A site made of exposed strand edges and nonpolar patches poses a double chemical problem: a binder must supply partners for backbone hydrogen bonds while fitting its side chains to the surrounding surface. Here that site belongs to a 2OG-Fe(II) oxygenase from an unclassified Mesorhizobium, and the design is a 64-residue minibinder. All structures and binding outcomes described here are computed, not measured.

The target sequence is: MARQKAALERHFGRLLGQVEEPQFLHYREGDFFVPHQDGNTPLIHDESRFRKISAVIFLNRQSDNPSPESYAGGSLVLHGPYSGPDLRVAMPALPGSLVAFRSETTHEVTPVTRNERFTIVSWYRGT

The starting binder sequence is: MSRREFDIFAVNFLEPDEELEVDAPVVPVRGGAAASPSSSLRARLRLRKEPDRLELEADYFDAR

Modelled complex:
């Protein structure tokens, strides 16, 4: 997590502060996450409001081909800007890869349709 | 303008043959959201990068 901080600062064009303790997120078949933001929006009033960058590490493979370690569905989908076109982009879930986005980005996880989905998630706060 | 629409960073997090241990709270996602952290359940995750997959071992424990 912390080893990516400098690269994230360069990409997003801002200084980042403390990284939160990572969380191990577990989705079973049928589980999903509704569209939401992780922070950095006036709509969020708790400690999460200080989050600036969200980072997801994918642990197992998303695939329609059944295998003991893969899952189907469970796509991380980012939604486009609220005032712009209604765009949605599903992120590739490559095992061992990290995907990061601004925490105010609306995103969801579609229902897991086979097996289970595992990720590690963390957030960078501002300085 | 797909580049303008989404500001996304992506990288291979683990190097080839790298092993990593992560101790983290387990957060079940149920009912469309992360479950309330009413539990002290944690996992010790051991990760090993292979050429075409990630080996994951998870040992669950109660930190209470």
């Amino acid at each position: 997590m912390a080893r990516q901080k400098a690269a994230l600062e360069r990409h997003f064009g801002r200084l980042l502060g403390q990284v939160e303790e990572p969380q191990f997120l577990h989705y079973r078949e049928g589980d999903f996450f509704v569209p939401h933001q992780d922070g950095n929006t006036p709509l969020i009033h708790d400690e999460s409001r200080f989050r600036k960058i969200s980072a997801v590490i994918f642990l197992n493979r998303q695939s329609d081909n059944p295998s003991p370690e893969s899952y189907a569905g469970g796509s991380l989908v980012l939604h486009g800007p609220y005032s712009g076109p209604d765009l949605r982009v599903a992120m590739p879930a490559l095992p061992g890869s990290l995907v990061a986005f601004r925490s105010e980005t609306t995103h969801e996880v579609t229902p897991v349709t086979r097996n289970e989905r595992f990720t590690i998630v963390s957030w960078y706060r501002g300085t | 303008m797909s580049r303008r629409e989404f500001d996304i960073f992506a990288v291979n997090f683990l190097e080839p043959d790298e092993e990593l241990e992560v101790d983290a709270p387990v957060v079940p996602v149920r009912g469309g959201a992360a479950a309330s952290p009413s539990s002290s359940l944690r996992a010790r995750l051991r990760l090993r990068k292979e050429p075409d997959r990630l080996e994951l071992e998870a040992d669950y424990f109660d930190a209470r």

Each round makes one or two substitutions in the running best, initially the starting binder. Substitutions carry forward only when the variant is predicted to bind better.

Round 1 changes Val22 to Lys in the binder's second strand, where the valine rests against target Ile120. Versus the running best, the variant is probably an equally good binder. The lysine finds no lasting partner, which suggests that this nonpolar contact can be spared.

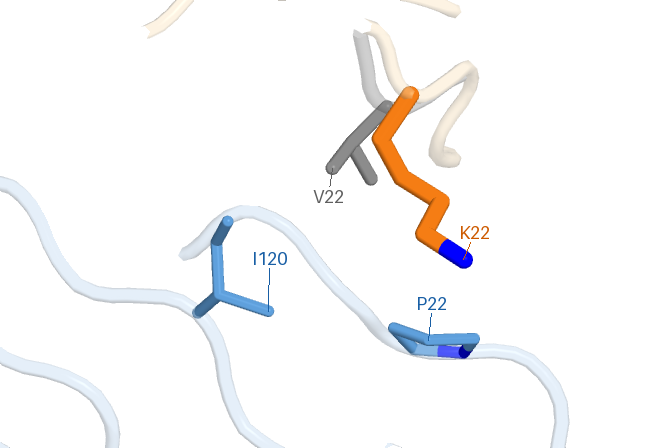
Val22 to Lys near target Pro22 and Ile120, with the old side chain in gray, the new one in orange and target residues in blue. Dashes in these pictures mark polar contacts in a single prediction; the text follows the consensus of the predictions, so the two can differ.

Round 2 combines Ala24 to Arg with Leu47 to Met. The alanine touches target Gln23, and the third-strand leucine touches target Leu59. Set against the running best, the variant shows far inferior predicted binding. It has no reliably modelled position on the target. Arginine may be too bulky for the alanine's place, but either substitution could be responsible.

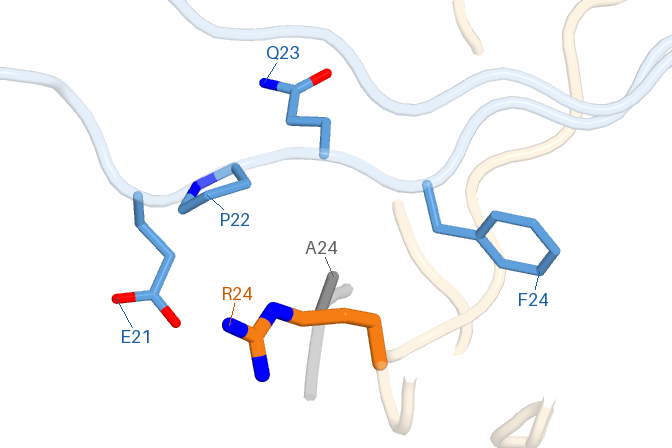
Ala24 to Arg beside target Glu21, Pro22, Gln23 and Phe24.

Round 3 changes Val11 to Ile in the first strand, where valine meets target Leu98 through both packing and backbone hydrogen bonding. In terms of predicted binding, this is neither a gain nor a loss. Isoleucine keeps both interactions, as befits another beta-branched residue suited to a strand.

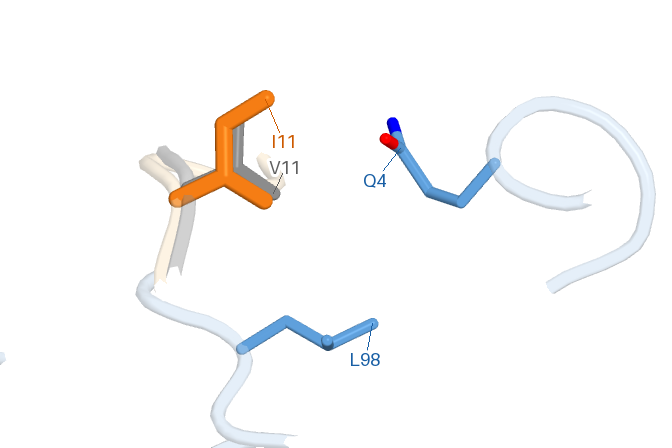
Val11 to Ile with target Gln4 and Leu98.

Round 4 changes Leu45 to Val, shortening a third-strand side chain that contacts target Phe24 and Ile120. The model estimates that binding does not change. Valine retains only Phe24, while binder Ala58 also reaches that ring and binder Tyr60 gains a hydrogen bond to target His26, possibly offsetting the loss.

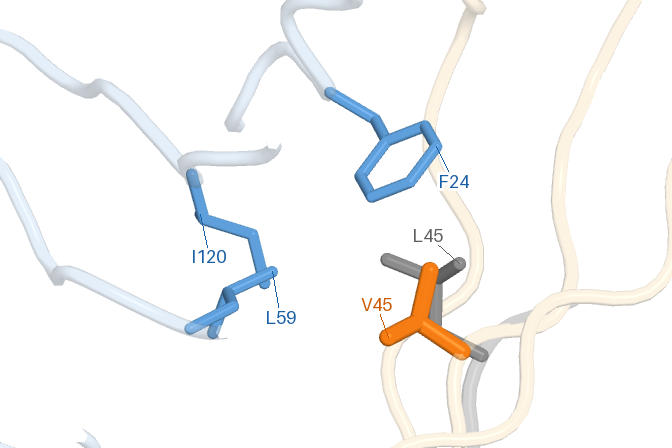
Leu45 to Val with target Phe24, Leu59 and Ile120.

Round 5 makes two loop substitutions, Glu5 to Met and Ile8 to Val. Glu5 lies against target Leu87, while Ile8 touches target Leu78 and Met91 and hydrogen-bonds through its backbone to target His11. The predicted consequence is preserved binding. Methionine makes no stable contact, and valine keeps His11 and Met91 but loses Leu78, so some packing here appears dispensable.

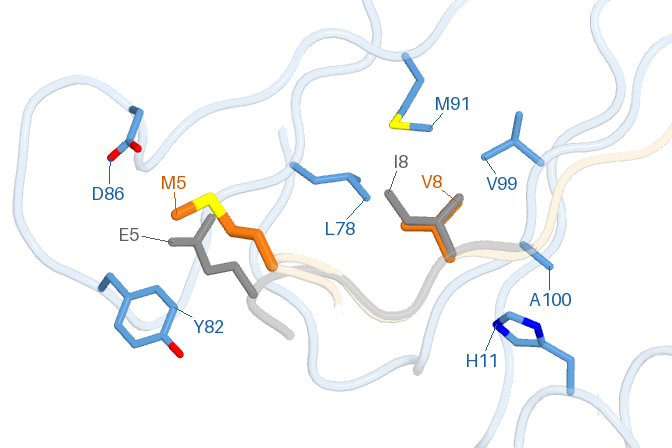
Ile8 to Val and Glu5 to Met amid target residues including His11, Leu78 and Met91.

Round 6 changes Phe61 to Tyr at a fourth-strand position with no persistent target contact. Versus the running best, this variant is probably the stronger binder, and it becomes the new running best. Tyrosine does not engage the target either, so the contacts leave the gain unexplained.

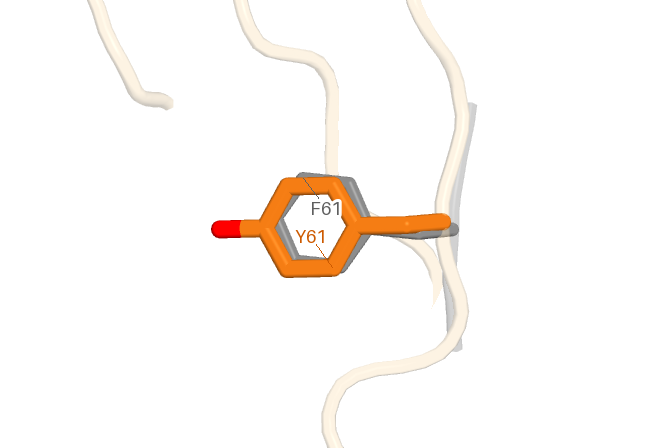
Phe61 to Tyr, with no target residue close enough to draw.

Round 7 changes Pro25 to Arg in the second strand. The proline touches target Glu21 and pairs with the backbone of target Phe24. Set against the running best, the variant is indistinguishable in computed binding. Arginine, which has the amide hydrogen that proline lacks, adds a backbone hydrogen bond to target Pro22. Lost packing, including that on Glu21, may cancel the benefit.

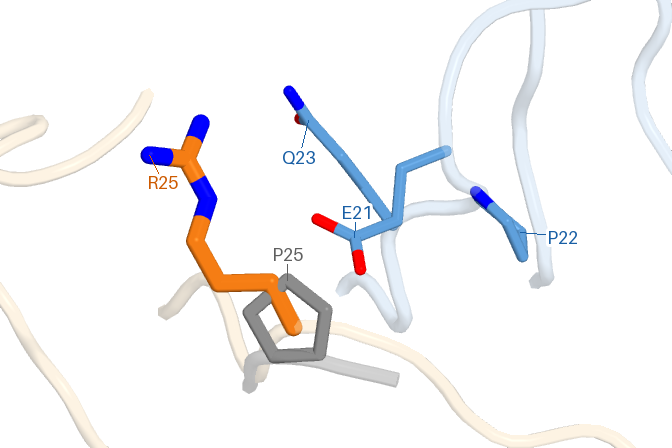
Pro25 to Arg alongside target Glu21, Pro22 and Gln23.

Round 8 pairs Arg30 to His with Leu45 to Ile. Arg30 forms a salt bridge with target Asp31, hydrogen-bonds to the backbone of target His26 and sits against the like-charged target Arg28. Leu45 contacts target Phe24 and Ile120. For predicted binding, the pair is neither an advance nor a setback. Histidine only grazes Arg28 and Asp31, and isoleucine keeps just Phe24. Reduced repulsion and new fourth-strand contacts may balance these losses.

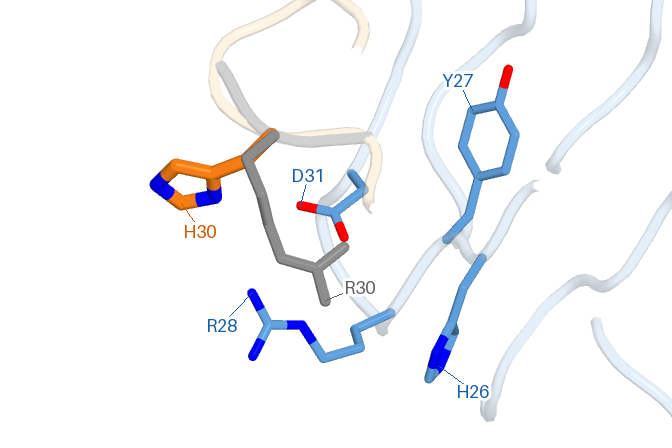
Arg30 to His with target His26, Tyr27, Arg28 and Asp31.

Round 9 changes Asp59 to Glu at a fourth-strand position lacking a regular target partner. The model estimates no change in binding. Glutamate keeps the charge and likewise stays out of the interface.

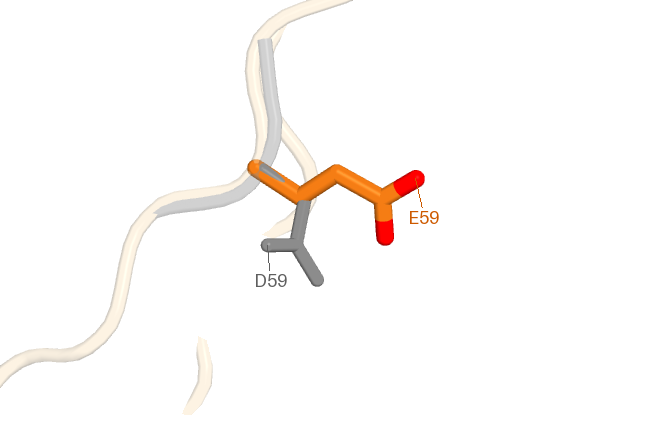
Asp59 to Glu, with no target residue within drawing range.

Round 10 combines Leu20 to Ser with Ala34 to Pro. Leu20, in the second strand, has no stable target contact, while Ala34, in a loop, rests on target Phe33. The expected consequence is strengthened binding, and both substitutions join Tyr61 in the running best. Proline stays on Phe33 and serine remains unengaged. Binder Val22 and Ala24 now reach target Pro22, although other contacts lapse, including a backbone hydrogen bond from binder Leu14 to target Gly96. Proline may stiffen the loop, but its effect cannot be separated from that of serine.

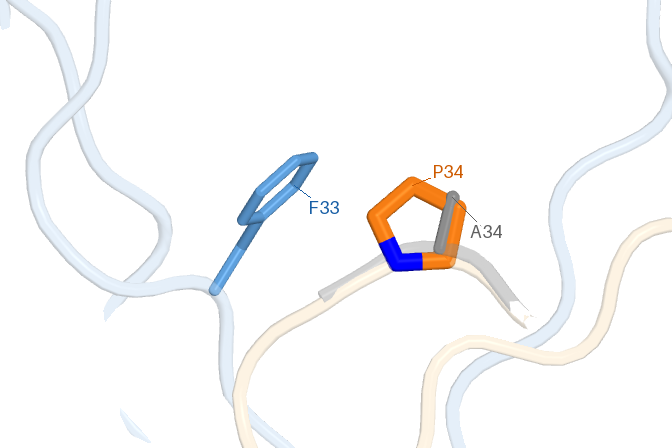
Ala34 to Pro next to target Phe33.

Round 11 changes Leu54 to Glu in the fourth strand, where leucine nestles against target Leu59, Pro95 and Gly96. Versus the running best, the variant is probably a much weaker binder. No dependable bound arrangement emerges. A likely reason is the cost of stripping water from a carboxylate at a largely nonpolar patch.

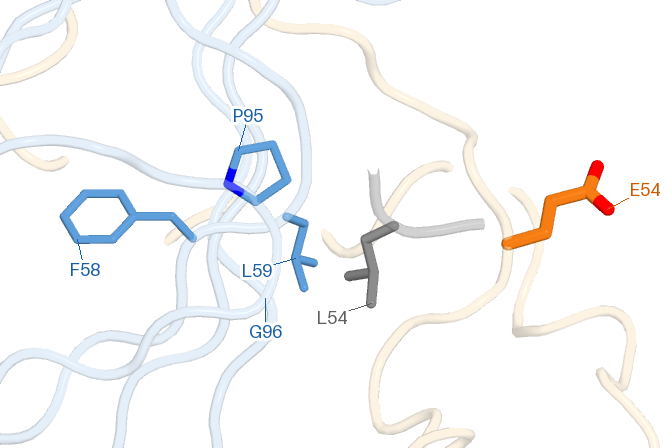
Leu54 to Glu, overlaid on the earlier design's pose, with target Phe58, Leu59, Pro95 and Gly96.

Round 12 changes Ala10 to Asn in the first strand, where alanine only brushes target Leu98 and Val99. Compared with the running best, its modelled binding is indistinguishable. Asparagine makes fuller contact with Val99, so there seems to be room here but little reward for filling it.

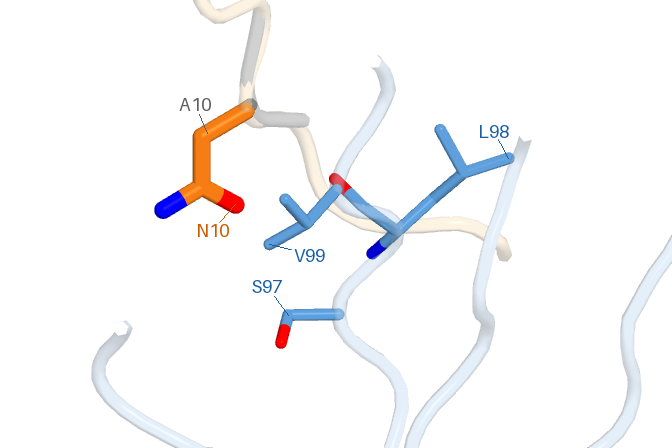
Ala10 to Asn beside target Ser97, Leu98 and Val99.

Round 13 changes Leu56 to Arg, replacing a fourth-strand contact with target Leu59. In terms of predicted binding, this is a large step backward. The variant cannot be placed on the target with confidence. Together with round 11, this suggests that the surface around Leu59 accommodates charge of either sign poorly.

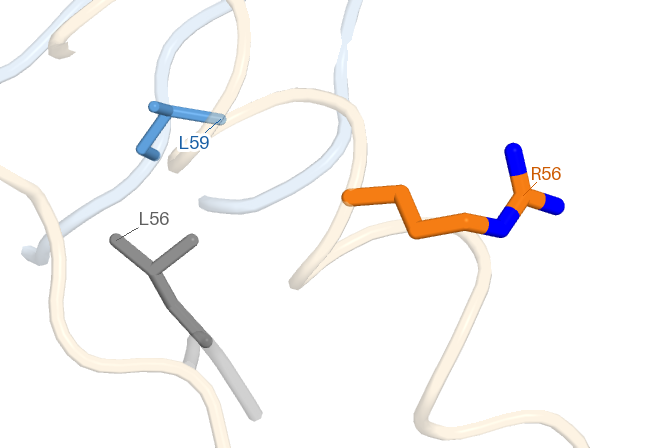
Leu56 to Arg, overlaid on the earlier design's pose, with target Leu59.

Round 14 changes Pro28 to Phe in the second strand, where proline makes glancing contact with target His26. The model estimates that binding is unaffected. The new ring settles against His26 and the fourth strand gains contacts, but binder Val22 and Ala24 leave target Pro22, perhaps an even exchange.

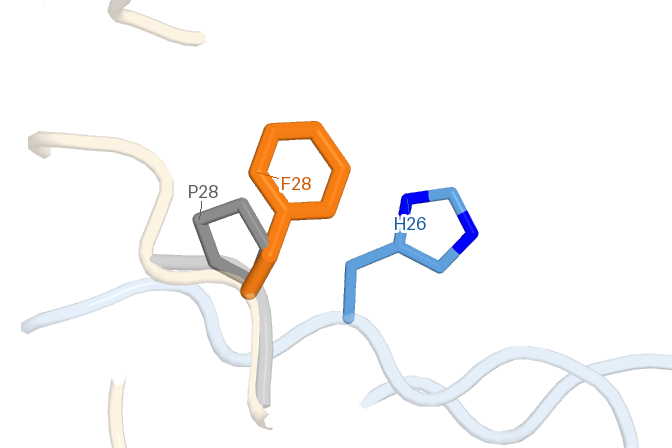
Pro28 to Phe next to target His26.

Round 15 combines Val22 to Ala with Ala24 to Phe. Both original residues touch target Pro22, with the valine also on target Ile120 and the alanine on target Gln23. The predicted consequence is greatly weakened binding. Ala22 loses hold of the target, while Phe24 contacts Pro22 and Ile120. Since lysine is tolerated at position 22 and both variants that enlarge position 24 fare badly, bulk at 24 is the likelier cause, though it is never tested alone.

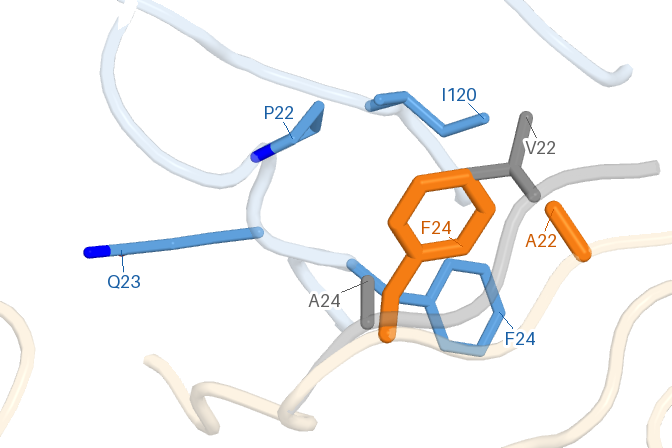
Ala24 to Phe and Val22 to Ala with target Pro22, Gln23, Phe24 and Ile120.

Round 16 pairs Phe13 to Ile with Val29 to Leu. The loop residue Phe13 lies among target Met1, Gln4, Ile57 and Leu98, and second-strand Val29 meets target Leu25, Tyr27 and Phe33. Set against the running best, the variant is far inferior in computed binding. Isoleucine loses Met1 and a backbone hydrogen bond to target Arg3, while leucine keeps the valine's partners and adds target Asp31. Removing the aromatic ring, crowding position 29, or both could account for the decline.

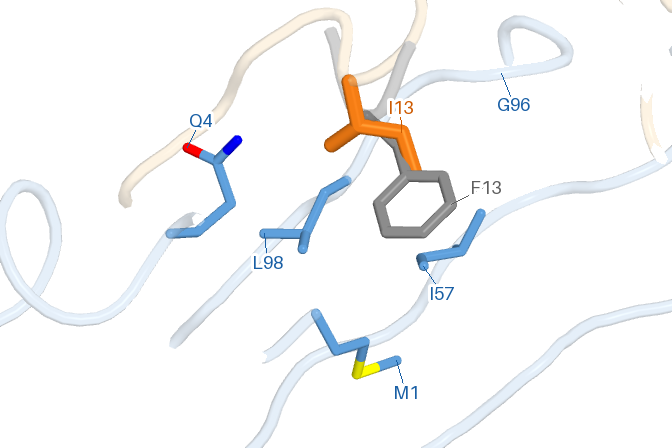
Phe13 to Ile among target Met1, Gln4, Ile57, Gly96 and Leu98.

Round 17 changes Asp17 to Gly in the second strand, where aspartate has no sustained target contact. In terms of predicted binding, this is an improvement, and the variant becomes the running best. Glycine makes no steady contact itself, but binder Lys49 now touches target Gly96. Added backbone freedom or removal of the charge may help indirectly.

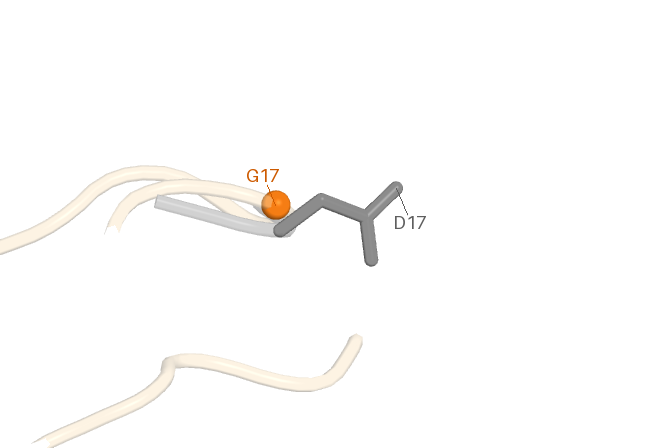
Asp17 to Gly, with no target residue near enough to show.

Round 18 changes Phe13 to Tyr, adding a hydroxyl to the ring that contacts target Met1, Gln4, Ile57 and Leu98. The model estimates that binding stays about the same. Tyrosine preserves that packing and the backbone hydrogen bonds, consistent with a site that accepts either ring.

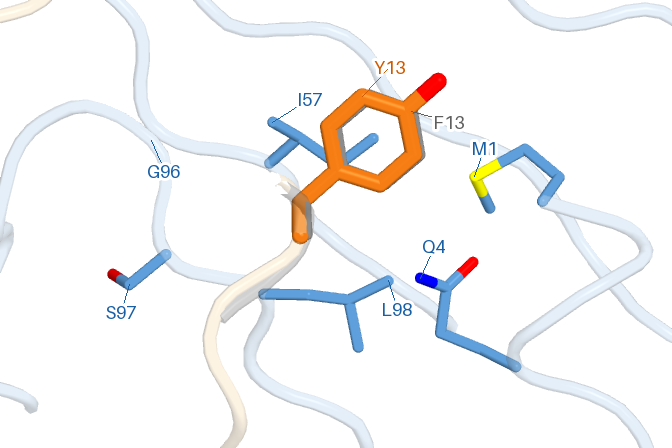
Phe13 to Tyr among target residues including Met1, Gln4, Ile57 and Leu98.

Round 19 combines Ile8 to Val with Ala10 to Val. Ile8 rests on target Leu78 and Met91, while Ala10 scarcely reaches target Leu98 and Val99. The expected consequence is preserved binding. Val8 keeps the isoleucine's partners and Val10 sits against Val99, further suggesting that both positions tolerate modest changes in size.

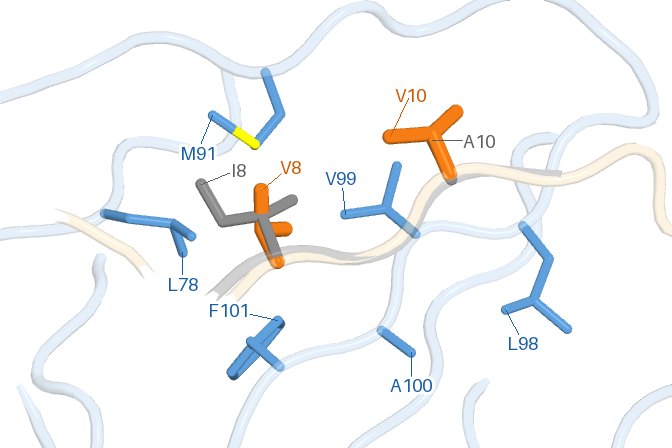
Ile8 to Val and Ala10 to Val with target residues including Leu78, Met91 and Val99.

The overall best is the round 17 design, which carries Asp17 to Gly, Leu20 to Ser, Ala34 to Pro and Phe61 to Tyr. It is predicted to bind far better than the starting binder, with a confidently modelled interface.

Its sequence is: MSRREFDIFAVNFLEPGEESEVDAPVVPVRGGAPASPSSSLRARLRLRKEPDRLELEADYYDAR

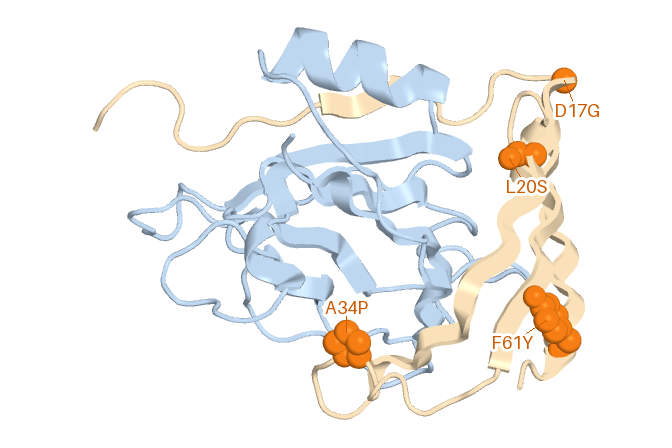
The final complex, with the target in pale blue, the binder in pale orange and side chains that differ from the start as orange spheres.

For this target, the predictions favor a binder that pairs with two strand edges: binder residues 9 and 11 with target Ala100 and Leu98, and binder residues 25, 27 and 29 with target Phe24 and His26. Aromatic rings flank the first pairing, with binder Phe6 near target Leu78 and Leu87, binder Phe9 against target Leu8 and Phe12, and Phe or Tyr at binder position 13. Salt bridges join binder Asp7, Glu18 and Arg42 to target Arg102, Arg3 and Glu21, respectively, although these, like Phe6 and Phe9, are untested by substitution.

The predictions also favor nonpolar side chains such as leucine at binder positions 54 and 56, over target Leu59, and probably a small residue at 24. Binder positions 8, 11 and 45 accept similar aliphatic residues. Of the retained substitutions, only Pro34 contacts the target, so positions outside the interface also merit attention. The changes to avoid are charge at 54 or 56 and, less certainly because the evidence comes from paired substitutions, bulk at 24 and loss of the ring at 13 together with enlargement at 29.